# Side-chain changes in a minibinder against a DJ-1 family protein

The target was a DJ-1 family protein from the candidate phyla of Bacteria, possibly a single domain of it: MRRILFILFALVLSAQTVDKGRILMVIAHHGFRDEELKIPKGLFVEAGYRVEIASTDTTPAEGMLGLKVKPDLLIGEAAESLYVALVLVGGVGAQSLFSDTTLHSLIGRFYEAGKPIGAICLAPVILGRAGILKGRKATVWPGAKEELIRLGARYLDREVVQDSTIITGAGPQAAELFGRKILQSLK

The starting design was a 68-residue minibinder: MTLSEKLYKAYLPIKDIIKDEKLVELMPEDVRKYYKLFKKAESEDDKYEYLDEIIHAYAEYQDELEAQ

Folding the sequences together gives this model.
């Protein structure tokens, strides 16, 4: 009796702590910014979300400081309906994703679904290239400010900028606040 | 080329060069200087700072070569 009740109680506690859905994080296969993956991912997992990582290749990806990560899937394999949010990681390697039309289409699907979309450091340029920043407030790594403006964004010099469901961060120093703003948007 | 294009172009060789000290010895002075600081850095924040400096220095060197 007591052993059975303890097992049932433990199962109920475990079920109550099951994830709140999945967040898709996108990284460049080379040169993603390590802390812009680690810090937001840590916050999402702590909050009860599962995190899946997509890239252009599922062999181990390498961050700027050598963090090795094996992506769970290709960007083209991601079905928007399976995730509650999309998060694009920066780093110099985000440049390799600027013209990825498969990623632009994925961004468009999250945008039309009204789901949170985050992009940090250099990655906000990808949102602009996907056409979702026209007339919207956004920030970006300062070296890409003019490119973001050319893509139609209203650039703000802040660590994190939120406009509706779009959250942008300026760089690795903003990674914690960026992740927390995405979590807040999921409430 | 945009600044982000220049930095990515510089990063591609740098990611391999910094793994081989013999290759680093062939690099310009500013790259070698920041590499030494990168290797000695005790915090991840300092390592990131010096890696950014390495990439920028190599990008500038590439620009100088192309201007000749």
């Amino acid at each position: 009796m007591r052993r059975i009740l303890f097992i049932l109680f433990a199962l109920v506690l475990s079920a109550q702590t099951v994830d709140k859905g999945r967040i898709l994080m996108v990284i460049a296969h080379h040169g993603f910014r390590d802390e812009e993956l680690k810090i937001p991912k840590g916050l999402f997992v702590e909050a009860g979300y599962r995190v899946e990582i997509a890239s252009t290749d599922t062999t181990p990806a390498e961050g700027m400081l050598g963090l090795k990560v094996k992506p769970d899937l290709l960007i083209g394999e991601a079905a928007e309906s399976l995730y509650v949010a999309l998060v694009l990681v920066g780093g110099v390697g985000a440049q390799s994703l600027f013209s990825d039309t498969t990623l632009h289409s994925l961004i468009g699907r999250f945008y039309e679904a009204g789901k949170p979309i985050g992009a940090i450091c250099l990655a906000p340029v990808i949102l602009g290239r996907a056409g979702i920043l026209k007339g919207r407030k956004a920030t970006v790594w300062p070296g890409a400010k003019e490119e973001l403006i050319r893509l139609g964004a209203r650039y703000l010099d802040r660590e994190v900028v939120q406009d509706s469901t779009i959250i942008t961060g300026a760089g690795p120093q903003a990674a914690e606040l960026f992740g927390r703003k995405i979590l807040q948007s999921l409430k | 080329m945009t600044l982000s294009e220049k930095l990515y172009k510089a990063y591609l060789p740098i990611k391999d060069i910094i793994k081989d000290e013999k290759l680093v010895e062939l690099m310009p002075e500013d790259v070698r200087k920041y590499y030494k600081l990168f290797k000695k850095a005790e915090s991840e924040d300092d390592k990131y700072e010096y890696l950014d400096e390495i990439i920028h220095a190599y990008a500038e060197y590439q620009d100088e070569l192309e201007a000749q």

The site combined nonpolar target residues (M64, L65, V92, L122, W141) with polar and charged ones (H30, R33, E35, E62, Q95), and the binder met it mainly through helices 1 and 4. All structures and binding effects came from computation rather than experiment. Each candidate changed the best binder so far, called the baseline, and was compared with it.

## 1. Positions 5 and 51

The first candidate changed E to D at position 5, which lay against target Q95, and L to T at position 51, which covered target M64 and L65. Predicted binding was greatly reduced, and no reliable bound arrangement emerged. Shorter side chains may have weakened both helices' contacts, but their effects could not be separated.

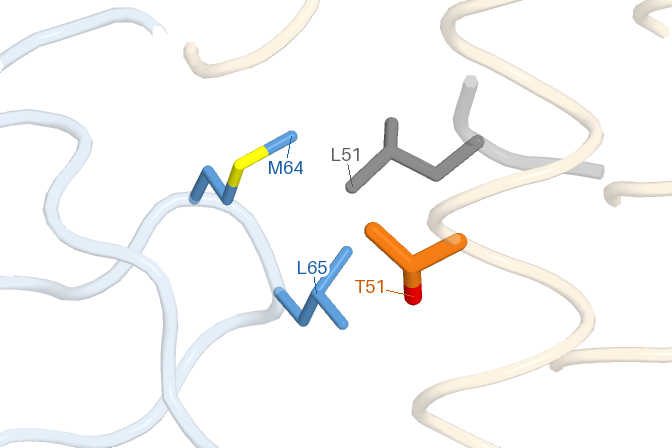
L to T at position 51 near target M64 and L65, with the old side chain gray, the new one orange and target residues blue. Throughout, dashed lines are the polar contacts of just the one model drawn; the text goes by what most predictions agree on, which may be fewer bonds.

## 2. Position 56

H was changed to F at position 56, a helix 4 residue without stable target contact. The candidate scored above the baseline and replaced it. F56 made no lasting contact either, so the interface did not explain the gain.

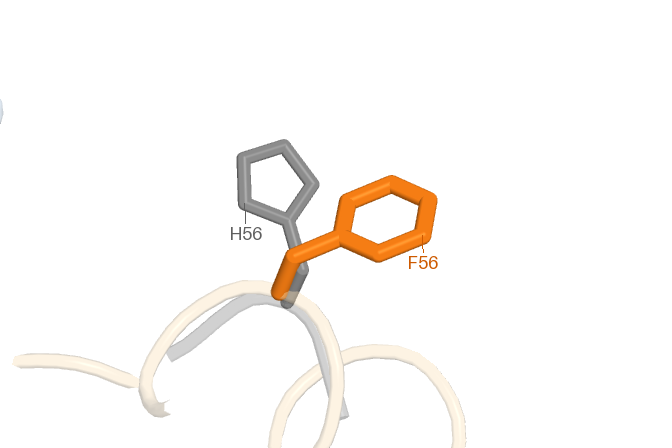
H to F at position 56, with no target residue near enough to draw.

## 3. Positions 2 and 3

T to Q at position 2, which grazed target Q95 and E147, accompanied L to F at position 3, which rested on target W141. This was a much poorer predicted binder. Q2 hydrogen-bonded to target E147 and F3 still met W141, leaving the loss without an evident cause.

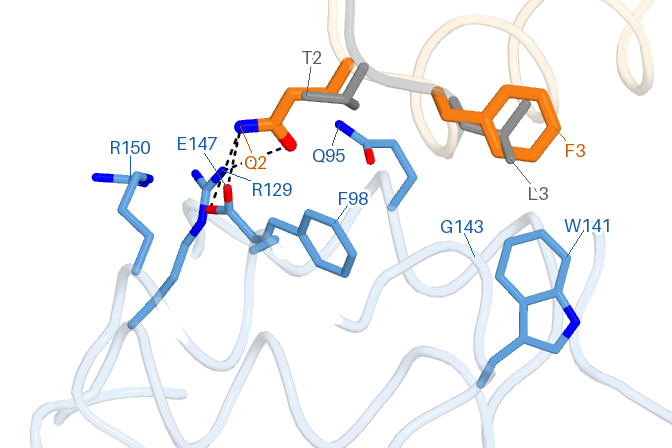
T to Q at position 2 and L to F at position 3, near target Q95, W141 and E147.

## 4. Positions 42 and 51

E to K at position 42, a loop residue without stable target contact, was paired with L to V at position 51, over target M64 and L65. Predicted binding improved, and both changes were carried forward. K42 remained unengaged, V51 kept only L65, and binder E44 lost its salt bridge to target K38. These contacts explained neither the gain nor which change produced it.

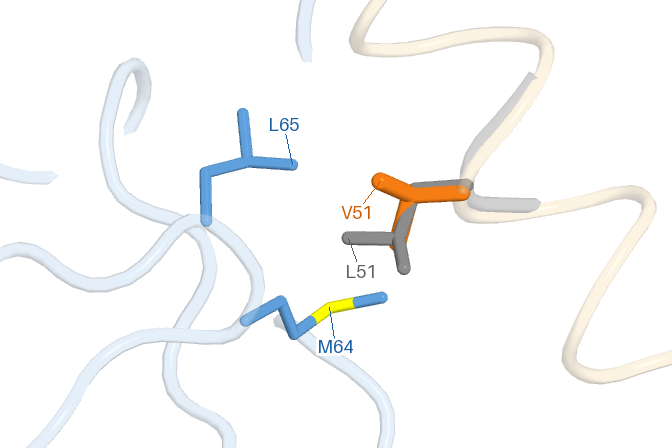
L to V at position 51 beside target M64 and L65.

## 5. Position 15

K was changed to H at position 15, where it had brushed target H30. The change was computed to be unfavorable. H15 contacted and hydrogen-bonded to target E62, but binder Y11 lost its hydrogen bond to the backbone of target G31. The new bond may have come at the expense of a more useful one.

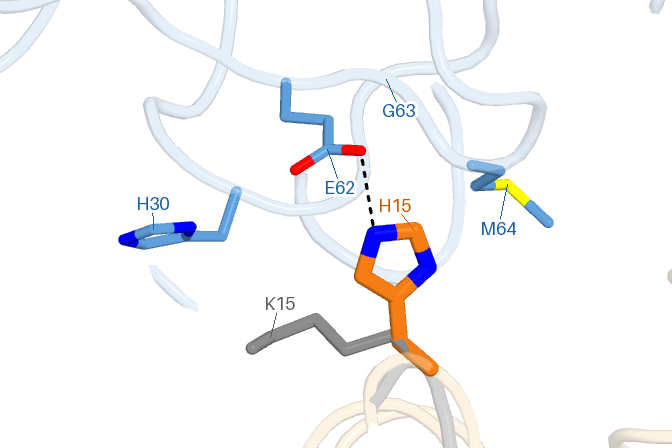
K to H at position 15 near target H30 and E62.

## 6. Positions 48 and 51

This candidate changed Y to F at position 48, against target E35 and L65, and V to L at position 51, against L65. It scored below the baseline. F48 additionally touched target R33 and D34, while L51 shifted to target M64. Binder D45 came close to target E35, so repulsion between acids may have contributed.

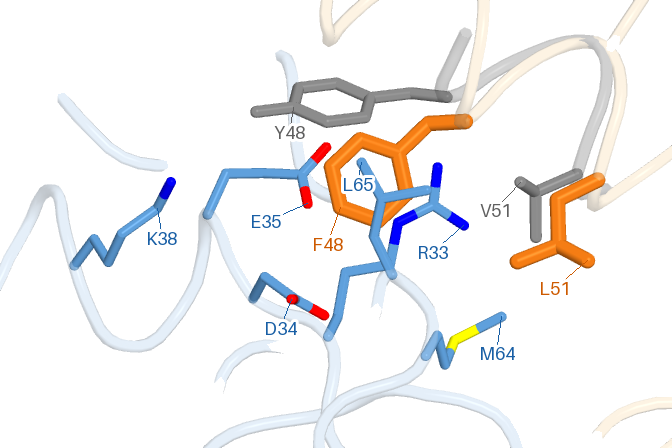
Y to F at position 48 and V to L at position 51, near target R33, E35, M64 and L65.

## 7. Position 3

L was changed to R at position 3, against target W141. Predicted binding was reduced. R3 still met the indole ring, but a compact nonpolar side chain probably suited that surface better than a long, charged one.

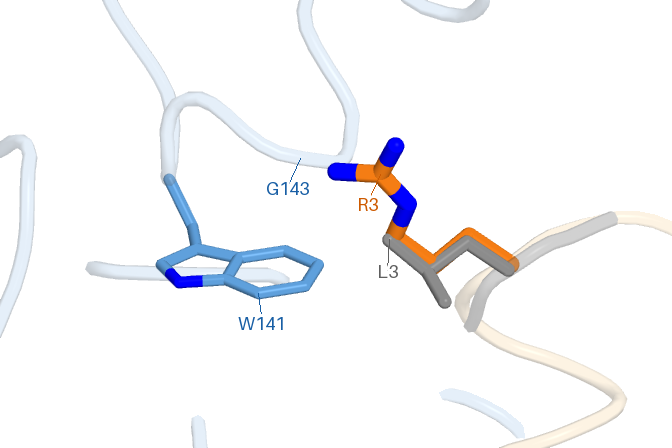
L to R at position 3 near target W141 and G143.

## 8. Positions 44 and 48

E to Q at position 44, now without stable target contact, came with Y to R at position 48, which touched target E35 and L65. The pair was predicted to boost binding and entered the baseline. R48 formed a salt bridge with E35 and lay against target R33 and P172, while Q44 skimmed E35 and L65. Adding a positive charge and removing a negative one near E35 plausibly helped, although neither change was tested alone.

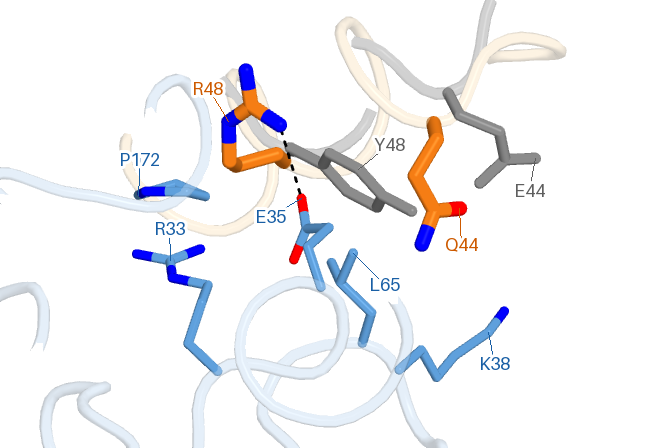
Y to R at position 48 and E to Q at position 44, near target R33, E35 and P172.

## 9. Positions 7 and 11

L to F at position 7, against target W141, was combined with Y to V at position 11. Y11 had contacted target H30, G31, M64 and V92 and hydrogen-bonded to the G31 backbone. The candidate scored far below the baseline and could not be placed reliably on the target. Valine lacked tyrosine's reach and hydroxyl, a likely cost, though the bulkier F7 may also have interfered.

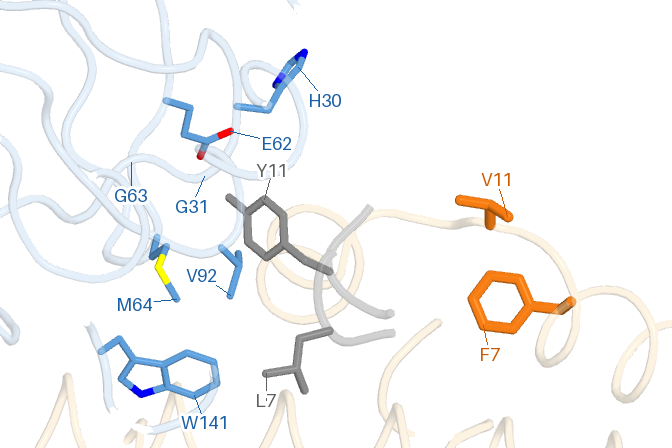
Y to V at position 11 and L to F at position 7, laid onto the baseline's pose near target H30, G31, M64 and W141.

## 10. Position 19

K was changed to E at position 19, the salt-bridge partner of target E62. Predicted binding fell sharply. E19 found no stable partner, and binder K15 lost contact with target H30. Reversing the charge probably turned attraction into repulsion.

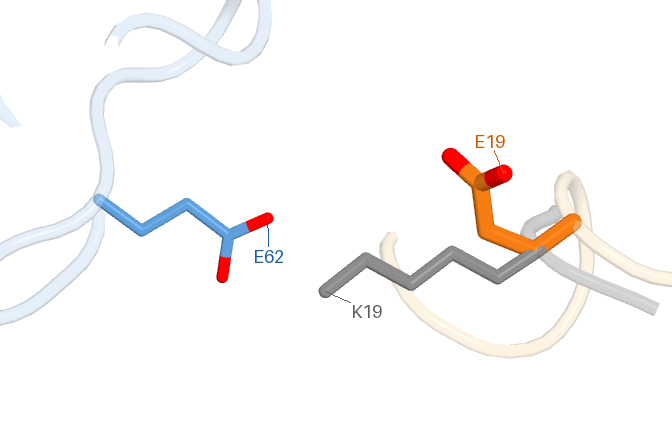
K to E at position 19 near target E62.

## 11. Positions 11 and 52

Y to L at position 11, which spanned target H30, G31, M64 and V92, accompanied G in place of D at position 52, the salt-bridge partner of target R33. The pair was computed to be highly unfavorable, and the binder's placement became uncertain. Leucine could not supply the hydrogen bond to G31, while glycine removed a charge and tends to loosen helices. Either might have been responsible.

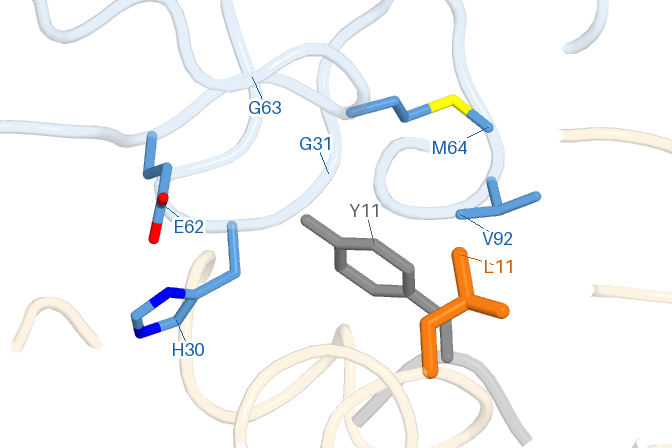
Y to L at position 11, laid onto the baseline's pose near target H30, G31, M64 and V92.

## 12. Position 4

S was changed to G at position 4, where it hydrogen-bonded to target Q95 and touched target L122. The result was a far poorer predicted binder. G4 only grazed target Q95 and W141, suggesting that serine's small polar side chain had helped seat helix 1.

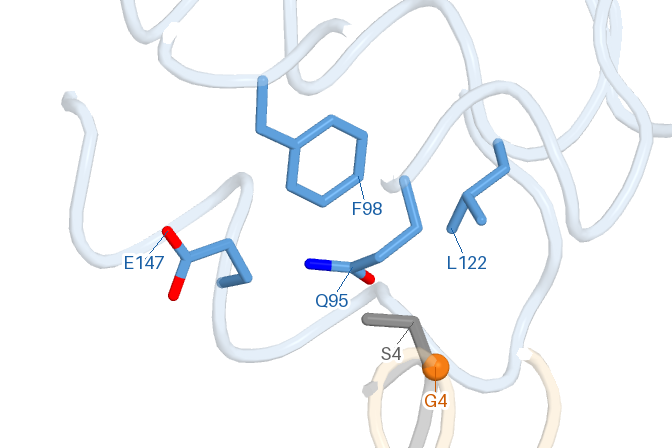
S to G at position 4 near target Q95 and L122.

## 13. Positions 4 and 5

This candidate changed S to R at position 4, beside target Q95 and L122, and E to N at position 5, against Q95. Predicted binding was strongly diminished, with no dependable model of the complex. Arginine may have been too large for serine's space, although the shorter N5 could have shared the cost.

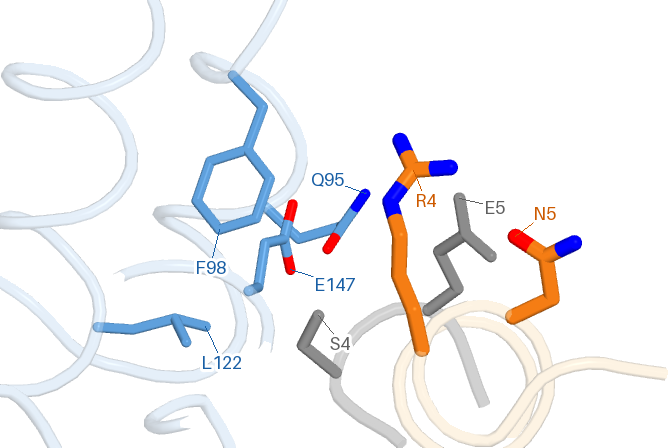
S to R at position 4 and E to N at position 5, laid onto the baseline's pose near target Q95, F98 and L122.

## 14. Position 5

E to D at position 5, against target Q95, was now made alone. It scored far below the baseline. D5 hydrogen-bonded to Q95 while binder S4 lost that bond; S4 gained contact with target F98, and binder V51 with target M64. Shortening the acid apparently disturbed the arrangement around Q95, and this may also have contributed to the first candidate's loss.

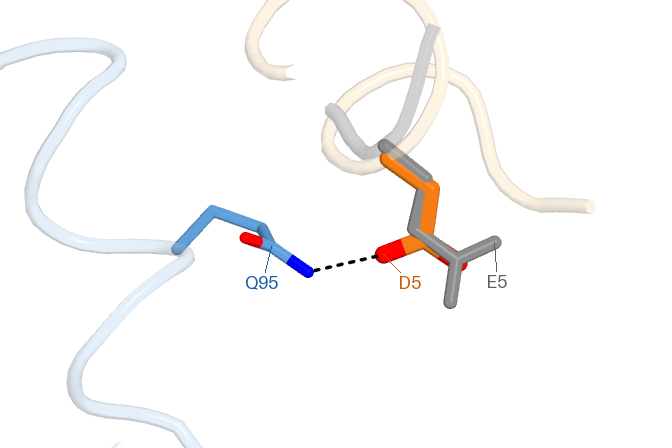
E to D at position 5 beside target Q95.

## 15. Positions 5 and 48

E to D at position 5, against target Q95, was paired with R to Q at position 48, which bridged to target E35 and touched target R33 and P172. Predicted binding dropped steeply. D5 again took over binder S4's hydrogen bond to Q95, and Q48 contacted target E35 and L65, with a hydrogen bond replacing the salt bridge. Since D5 alone was so costly, the effect of Q48 remained unclear.

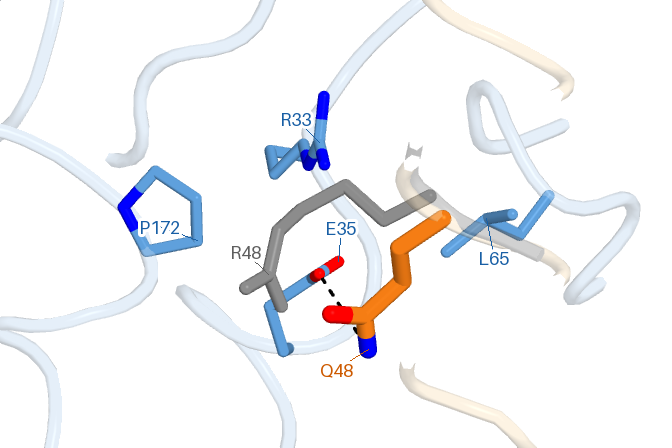
R to Q at position 48 near target R33, E35, L65 and P172.

## 16. Positions 4 and 52

S to Y at position 4, beside target Q95 and L122, came with D to Q at position 52, the partner of target R33. The combination was computed to be strongly unfavorable. Y4 touched target F98, L122 and A144 and made a backbone hydrogen bond with Q95, while Q52 only hydrogen-bonded to R33. Binder Y8 gained contact with target V92, but binder E5 lost Q95. The broader contact perhaps failed to offset a displaced helix 1 or the missing salt bridge.

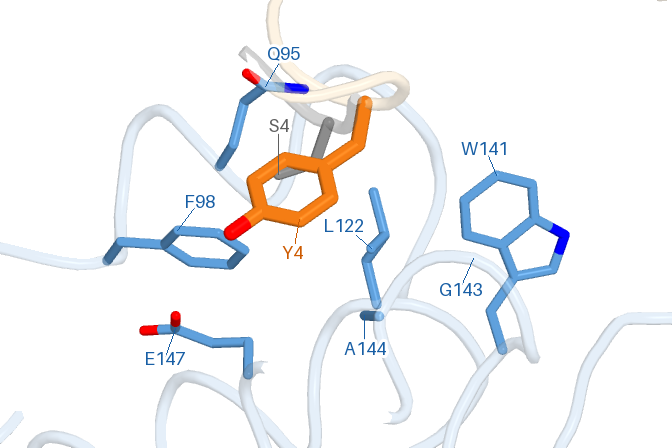
S to Y at position 4 near target Q95, F98, L122 and A144.

## 17. Position 15

K was changed to R at position 15, against target H30. Predicted binding was greatly reduced. R15 kept the charge and hydrogen-bonded to H30, so the contacts offered no clear explanation. As with histidine here, a new hydrogen bond did not bring a better prediction.

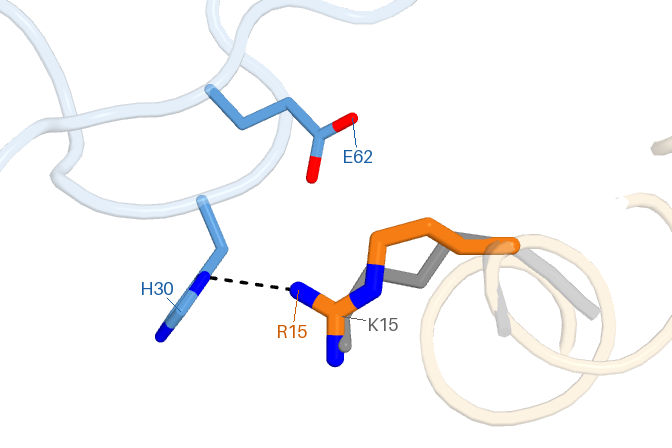
K to R at position 15 near target H30 and E62.

## The resulting design and the target's preferences

The best design came from candidate 8 and carried K42, Q44, R48, V51 and F56: MTLSEKLYKAYLPIKDIIKDEKLVELMPEDVRKYYKLFKKAKSQDDKREYVDEIIFAYAEYQDELEAQ

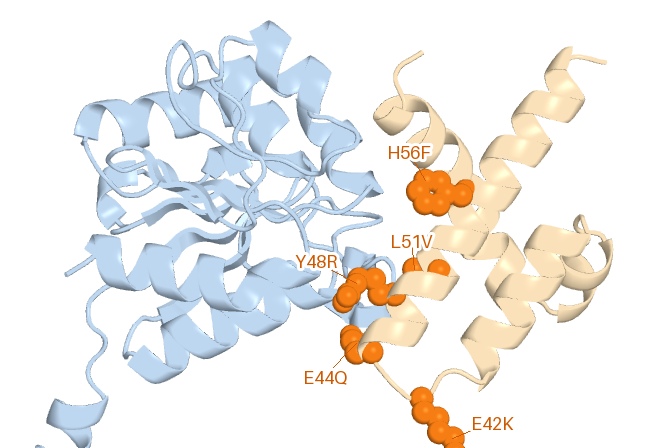
The final complex, with the target pale blue, the binder pale orange and the changed side chains as orange spheres.

It was a far better predicted binder than the starting design, and its interface was modelled with confidence.

On helix 1, the predictions favored keeping the original residues. Nonpolar L3 and L7 covered target W141. Small, polar S4 and the longer acid E5 engaged target Q95, beside the untested binder Y8. Aromatic Y11 spanned target H30, M64 and V92 and bonded to the G31 backbone, although it was never changed alone. Lysine was preferred at position 15, by target H30, and at position 19, opposite target E62.

On helix 4, the predictions favored complementary charges, with R48 facing target E35 and D52 facing target R33, and the small nonpolar V51 against target L65. All these preferences rested on paired changes. Binder F56 helped for reasons the contacts did not reveal.

The predictions argued against an acid facing target E62, a charge at position 3, a shorter acid at position 5 and glycine at position 4. Less certainly, they disfavored bulk at position 4 and aliphatic residues at position 11. Extra hydrogen bonds were a poor guide, particularly when they displaced existing ones.